# Binding a bacterial PIN domain protein with a helical minibinder

A leucine near the start of a target helix stands out at this site, with side chains from two binder helices gathered around it. The target is a bacterial PIN domain-containing protein, and the binder is an 80-residue minibinder. All structures and outcomes here come from computation, and none reflects a measured affinity.

Target sequence: MIESPCVYIETSIVSYLTARDSPSLVGAARQLLTRRGWDRRYEFRLFVSDVVLRECSAGDSIAAARRLDSLLNLTSLATTEQCADIAESLITRKTLPLKAVEDALHIAVSTVHGMDILLTWNCKHIANPIVQKAIASYLETVGLLLPFICTPEELLGEDDA

Starting binder: SLSHKTVEERILDLLRILVEYLKRTGVAKNADDIAEQLKEAVNAIFPNASLATKKRAFIRLGKKEGFTKEDVAKFLAGLQ

Computed backbone of the complex, before any changes:
Amino acid sequence: MIESPCVYIETSIVSYLTARDSPSLVGAARQLLTRRGWDRRYEFRLFVSDVVLRECSAGDSIAAARRLDSLLNLTSLATTEQCADIAESLITRKTLPLKAVEDALHIAVSTVHGMDILLTWNCKHIANPIVQKAIASYLETVGLLLPFICTPEELLGEDDA
Amino acid sequence: SLSHKTVEERILDLLRILVEYLKRTGVAKNADDIAEQLKEAVNAIFPNASLATKKRAFIRLGKKEGFTKEDVAKFLAGLQ
């Protein structure tokens, strides 16, 4: 039995993985790096959640179908009552702003289900070191460990070829 | 580790790929637009890289891709 890291795939990863070519260089760079990370997915155990599936189902129906198709074989983690309570606490404690409730849910689900890595491009609210320190401190008070949070560039940059 | 790239080298690798993308697609409007988009991409992908590291990568990009000194100056201007 091979023990690979458990990686929670946050919605932004799926969006860049499946989007058509970006008109901007930032978008193109993220798409490239996301695809490179995805090509190495055999090194990991990949998970999504019902939050990710809900977000991926929104918007343009053709784009949504592409996002959902990429996730067909991934285990989906449930948003339990504990996940909801933790996400609410992050917002009410002002660790995350009210507009970031979905980000709070991604953090809560990945933490409660014991993921090793939360993979994301969301550097404003998730992959932000100052925000992560505050979140980790709170989670420690309720006996939980924040997963390692990184971008595809960071994941690829730390690997041996 | 069989191979190891520095942050500067990873930035340069990304920049070279993006330059090829711009040449192939023709999406950039002018030299200032190219410079701003490249800087934006580096800052978005490598938010924790130091200013010095970013500058060295752009200088090396100019040498490897044959950009003029004026173009390199545009890359460095306002780089954060």

That leucine is target L25. In the starting design it meets L18, Y21 and L22 on binder helix 1, and Q37, L38 and A41 on helix 2. Elsewhere, binder R10 forms a salt bridge with target E153. Each candidate makes one substitution in the best design so far and is compared with it.

## The hydrophobic patch and the charged flank

Suppose someone swaps in L18→V on binder helix 1. Would that be an upgrade for binding?

Prediction: No, a large downgrade. Binder L18 rests against target L25 and A29, and with valine the model finds no reliable placement for the binder. Valine is shorter and branches close to the backbone, so it probably cannot fill the same space, and it is also less at home in a helix. L18 stays.

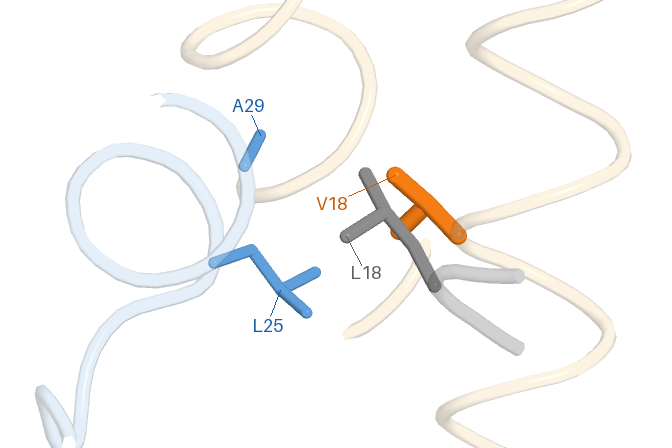
Binder L18→V beside target L25 and A29, with the old side chain in gray, the new one in orange and target residues in blue. Dashes in these pictures mark polar contacts in a single prediction; the text counts only contacts that most of the models share.

Relative to the best design so far, is the R10→Y candidate a tighter or a looser binder?

Prediction: Far looser. From helix 1, binder R10 pairs with target E153 and lies against G157. The tyrosine candidate has no trustworthy bound structure. Tyrosine offers bulk and a hydroxyl but no positive charge, which suggests that size cannot replace the salt bridge.

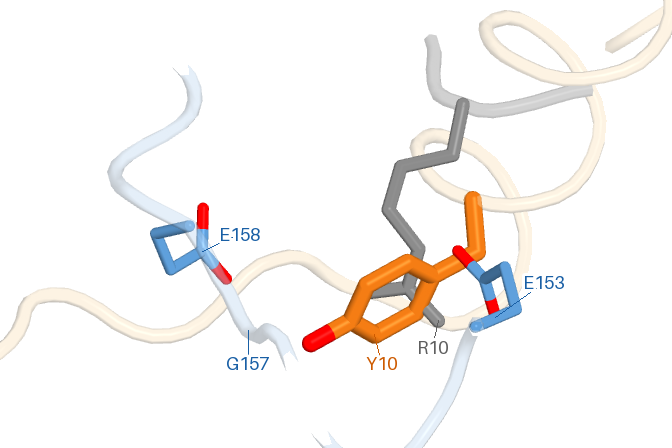
Binder R10→Y, shown with target E153, G157 and E158.

Would E40→Q, on helix 2, leave the binder holding the target any differently?

Prediction: No, essentially no differently. Binder E40 leans on target V26, whereas glutamine only grazes it, and binder I45 picks up a contact with target R30. A nonpolar valine presumably cares little whether its neighbour ends in an acid or an amide. The substitution is not carried forward.

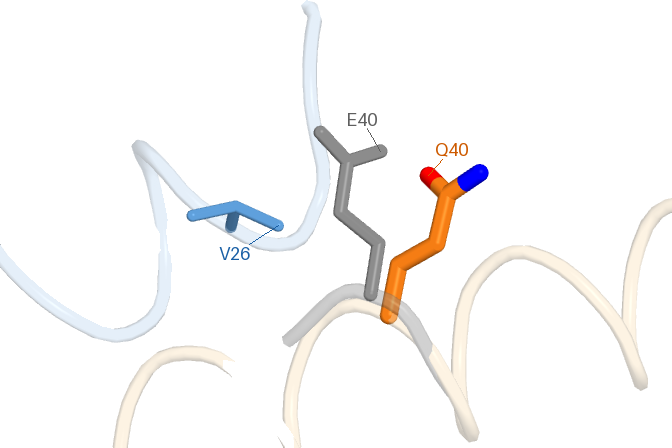
Binder E40→Q next to target V26.

Suppose R10→M is introduced into the binder. What happens to its binding?

Prediction: It probably weakens a great deal. Where arginine reaches target E153 and G157, methionine leaves the binding arrangement uncertain. It is long and flexible like arginine but uncharged, so reach alone seems insufficient beside the target's glutamate.

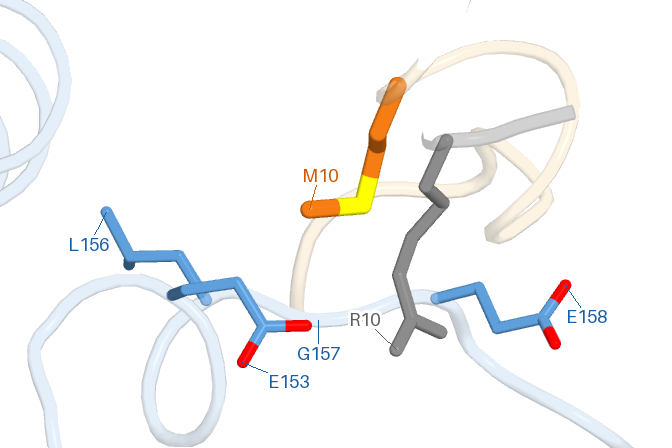
Binder R10→M among target E153, L156, G157 and E158.

Could R10→D cost the binder some of its grip on the target?

Prediction: Yes, the modelled grip loosens sharply. No dependable complex emerges, so the aspartate's contacts are unknown. It replaces the positive partner of target E153 with a short, negative side chain, plausibly turning attraction into repulsion. The starting design remains the best so far.

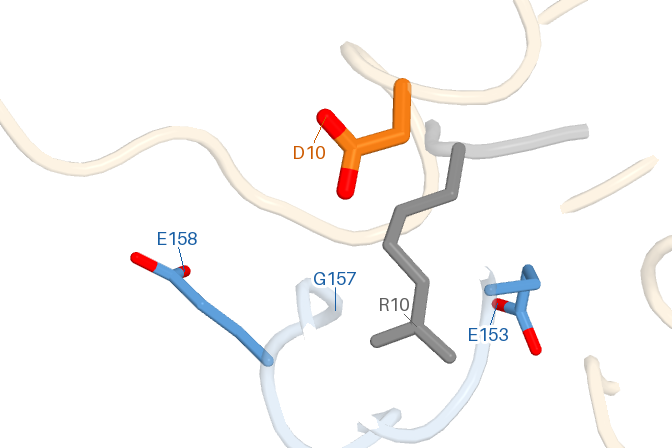
Binder R10→D, shown with target E153, G157 and E158.

## Along binder helix 2

Suppose the binder takes on I34→L. Would that be an upgrade?

Prediction: Yes, an upgrade in expected binding. Binder I34 has no consistent contact with the target, while leucine just brushes target L25. Binder V27 now settles against target P23 and L25, though binder Y21 and L22 lose their packing with L25, and binder A44 eases away from target V26.

The new leucine's own contact is so light that the gain may come from rearranged packing around target L25. This candidate becomes the best design so far, and L34 is carried forward.

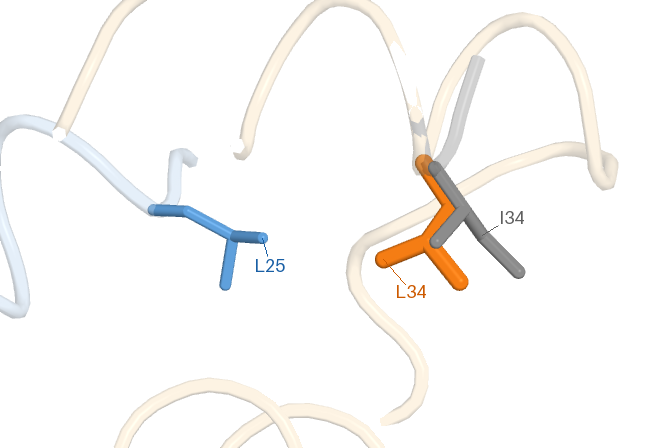
Binder I34→L near target L25.

Is the A44→E candidate a tighter or a looser binder than the best design so far?

Prediction: Neither; computed affinity is about the same. Binder A44 only skims target V26 and R30, while glutamate presses against V26 and forms a salt bridge with R30. The cost of ordering a flexible, charged side chain and drawing it out of water may cancel the benefit. A44 stays.

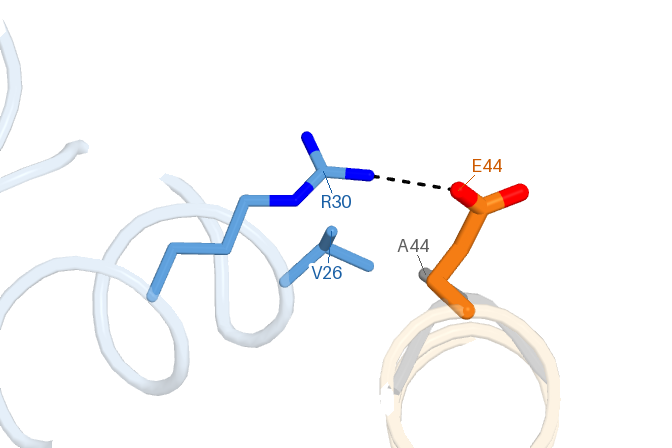
Binder A44→E with target V26 and R30.

## Helix 1 and the binder's N-terminus

Would L14→S change how strongly the binder holds the target?

Prediction: Yes, it is expected to bind much more weakly. Binder L14, on helix 1, sits against target A29, and the serine candidate cannot be placed with confidence. A small polar side chain probably leaves a gap where leucine covers a nonpolar surface.

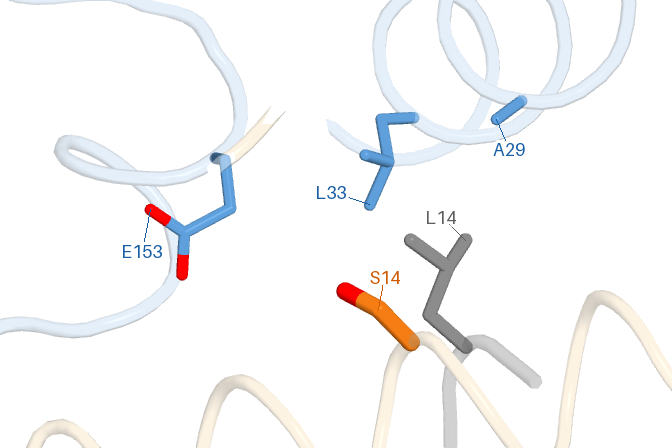
Binder L14→S, shown with target A29, L33 and E153.

Suppose R10→G goes into the binder. What becomes of its binding?

Prediction: It probably weakens. Glycine makes no lasting contact with the target, so both the salt bridge to target E153 and the contact with G157 disappear. The drop is milder than with tyrosine, methionine or aspartate, although this candidate also carries L34, so the comparison is indirect. All these replacements remove the positive charge, the likeliest shared cause. R10 is retained.

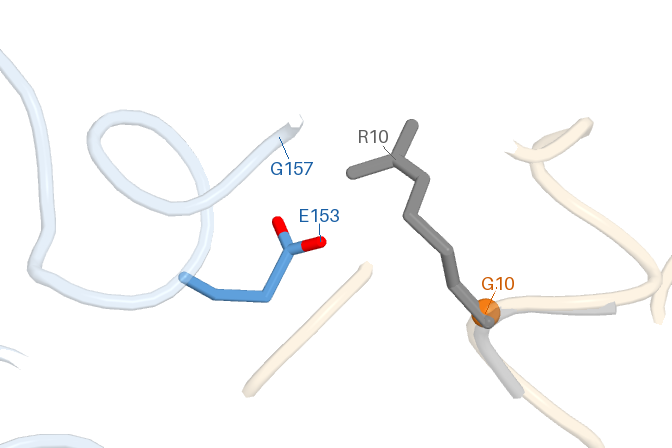
Binder R10→G beside target E153 and G157.

Could S1→M, in the loop that begins the binder, cost it some grip?

Prediction: Yes, the grip loosens in the model. Binder S1 lightly touches target D160, and methionine finds no stable partner. Elsewhere, binder Y21 regains target L25 while binder V27 loses target P23. These shifts do not clearly explain the decline. S1 stays.

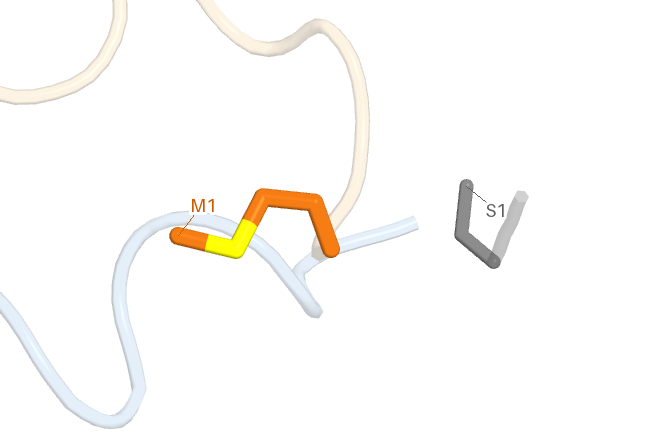
Binder S1→M, with the old binder laid onto the new pose and no target residue close enough to be drawn.

## Around target L25

Suppose someone swaps in L38→I on binder helix 2. Is that an upgrade for binding?

Prediction: No, a downgrade. Binder L38 fits against target L25, which isoleucine scarcely reaches. Binder Y21, L22 and A41 gain contact with L25, but binder V27 loses both P23 and L25 of the target, and binder L14 loses target A29.

Leucine and isoleucine are the same size, so the position of the branch probably matters, altering how neighbouring side chains meet the target. L38 is kept.

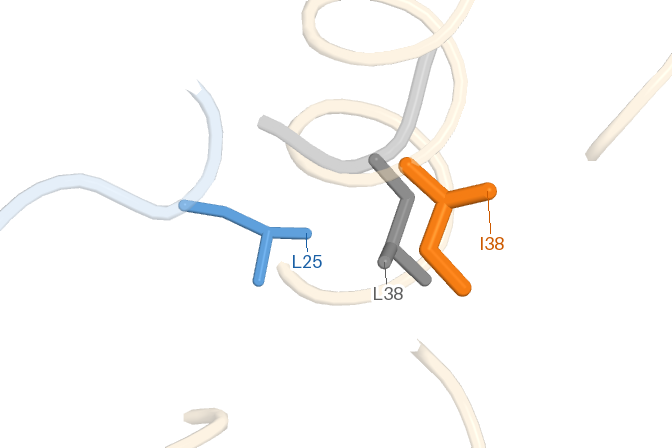
Binder L38→I next to target L25.

Against the best design so far, does L22→A on helix 1 make a tighter or a looser binder?

Prediction: Tighter. In this background, binder L22 has no persistent contact with the target. Alanine makes a glancing one with target L25, and the neighbouring binder Y21 packs against L25 again. The smaller side chain may give the tyrosine room to settle. A22 joins L34 in the new best design so far.

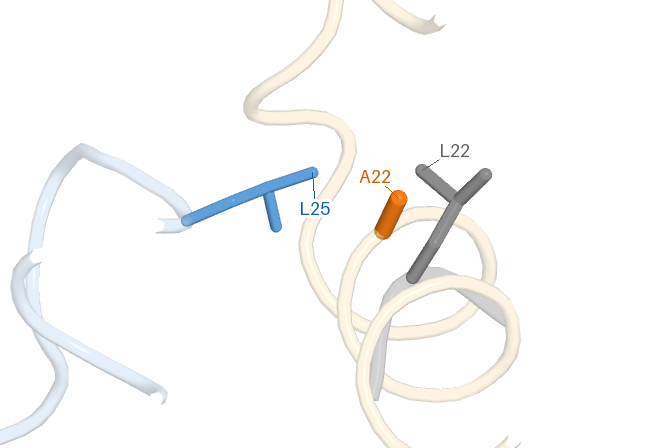
Binder L22→A near target L25.

## The edges of the interface

Would R24→K, on helix 1, leave the binder binding any differently?

Prediction: No, much the same. Binder R24 forms a salt bridge with target D21, whereas lysine keeps the charge but does not steadily engage the target. This particular bridge therefore appears to contribute little. The design keeps R24.

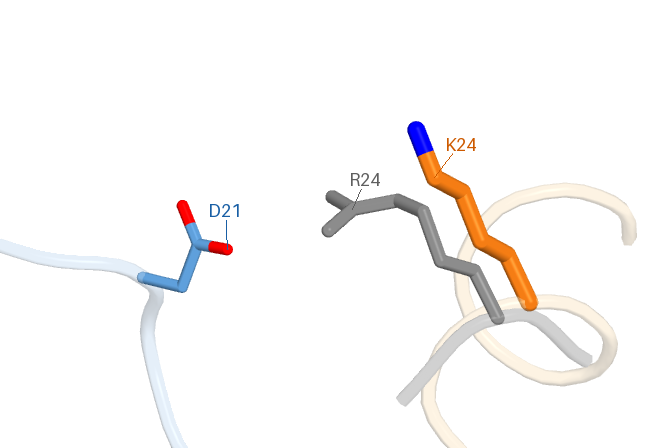
Binder R24→K with target D21.

Suppose N48→K is introduced into the binder loop after helix 2. What happens to binding?

Prediction: Probably little change at all. Binder N48 has no regular partner on the target, and lysine only just reaches target E154. The charges are complementary, but so slight an encounter presumably adds little. N48 stays.

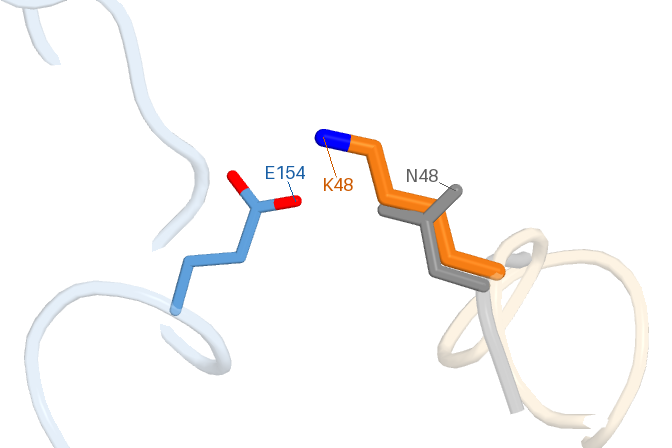
Binder N48→K near target E154.

Could I17→N, on helix 1, cost the binder some of its grip?

Prediction: No, the computed grip tightens. Binder I17 lies against target L32, and asparagine preserves that contact. A helical turn away, binder D13 gains a salt bridge with target R36. A smaller, polar neighbour may make it easier for those charges to meet, which would make the benefit indirect. N17 is carried forward.

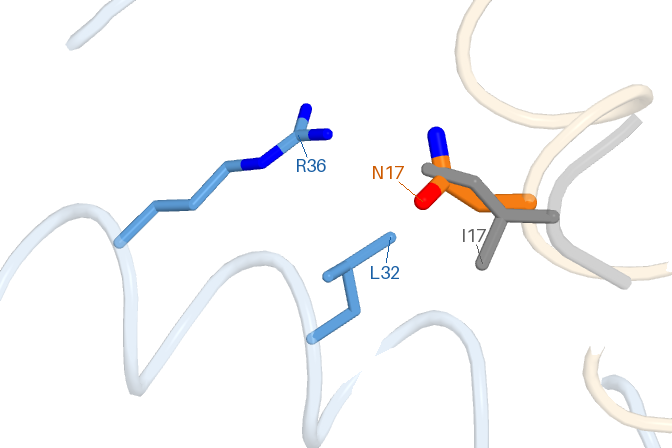
Binder I17→N, shown with target L32 and R36.

## The interface as a whole

The best design overall combines I34→L, L22→A and I17→N. Its predicted binding is far better than that of the start, and its interface is modelled with confidence.

Final binder: SLSHKTVEERILDLLRNLVEYAKRTGVAKNADDLAEQLKEAVNAIFPNASLATKKRAFIRLGKKEGFTKEDVAKFLAGLQ

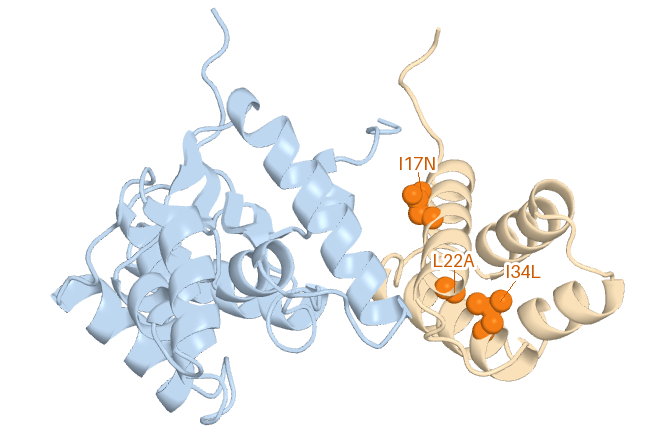
The whole final complex, with the target in pale blue, the binder in pale orange and the side chains that differ from the start as orange spheres.

What does this target want from a binder?

The predictions favor a closely fitted nonpolar surface over target L25 and A29, supplied by leucines at binder positions 14, 18 and 38, together with arginine at binder position 10 to pair with target E153. In the final model, binder Y21 and Q37 also hydrogen-bond to the backbone of target S22 and L25, respectively, and binder I45 spans target A29, L33, W121 and E153, though no candidate tests those binder positions.

Around this core, the predictions favor leucine at binder position 34, a small alanine at 22 and a polar asparagine at 17, each of which seems to help other residues engage. They disfavor shortening or rebranching the central leucines, removing or reversing the charge at position 10, and putting methionine at position 1. Adding or losing a peripheral salt bridge at binder position 44 or 24 leaves predicted binding about where it is, so a new contact alone is a poor guide to a better design.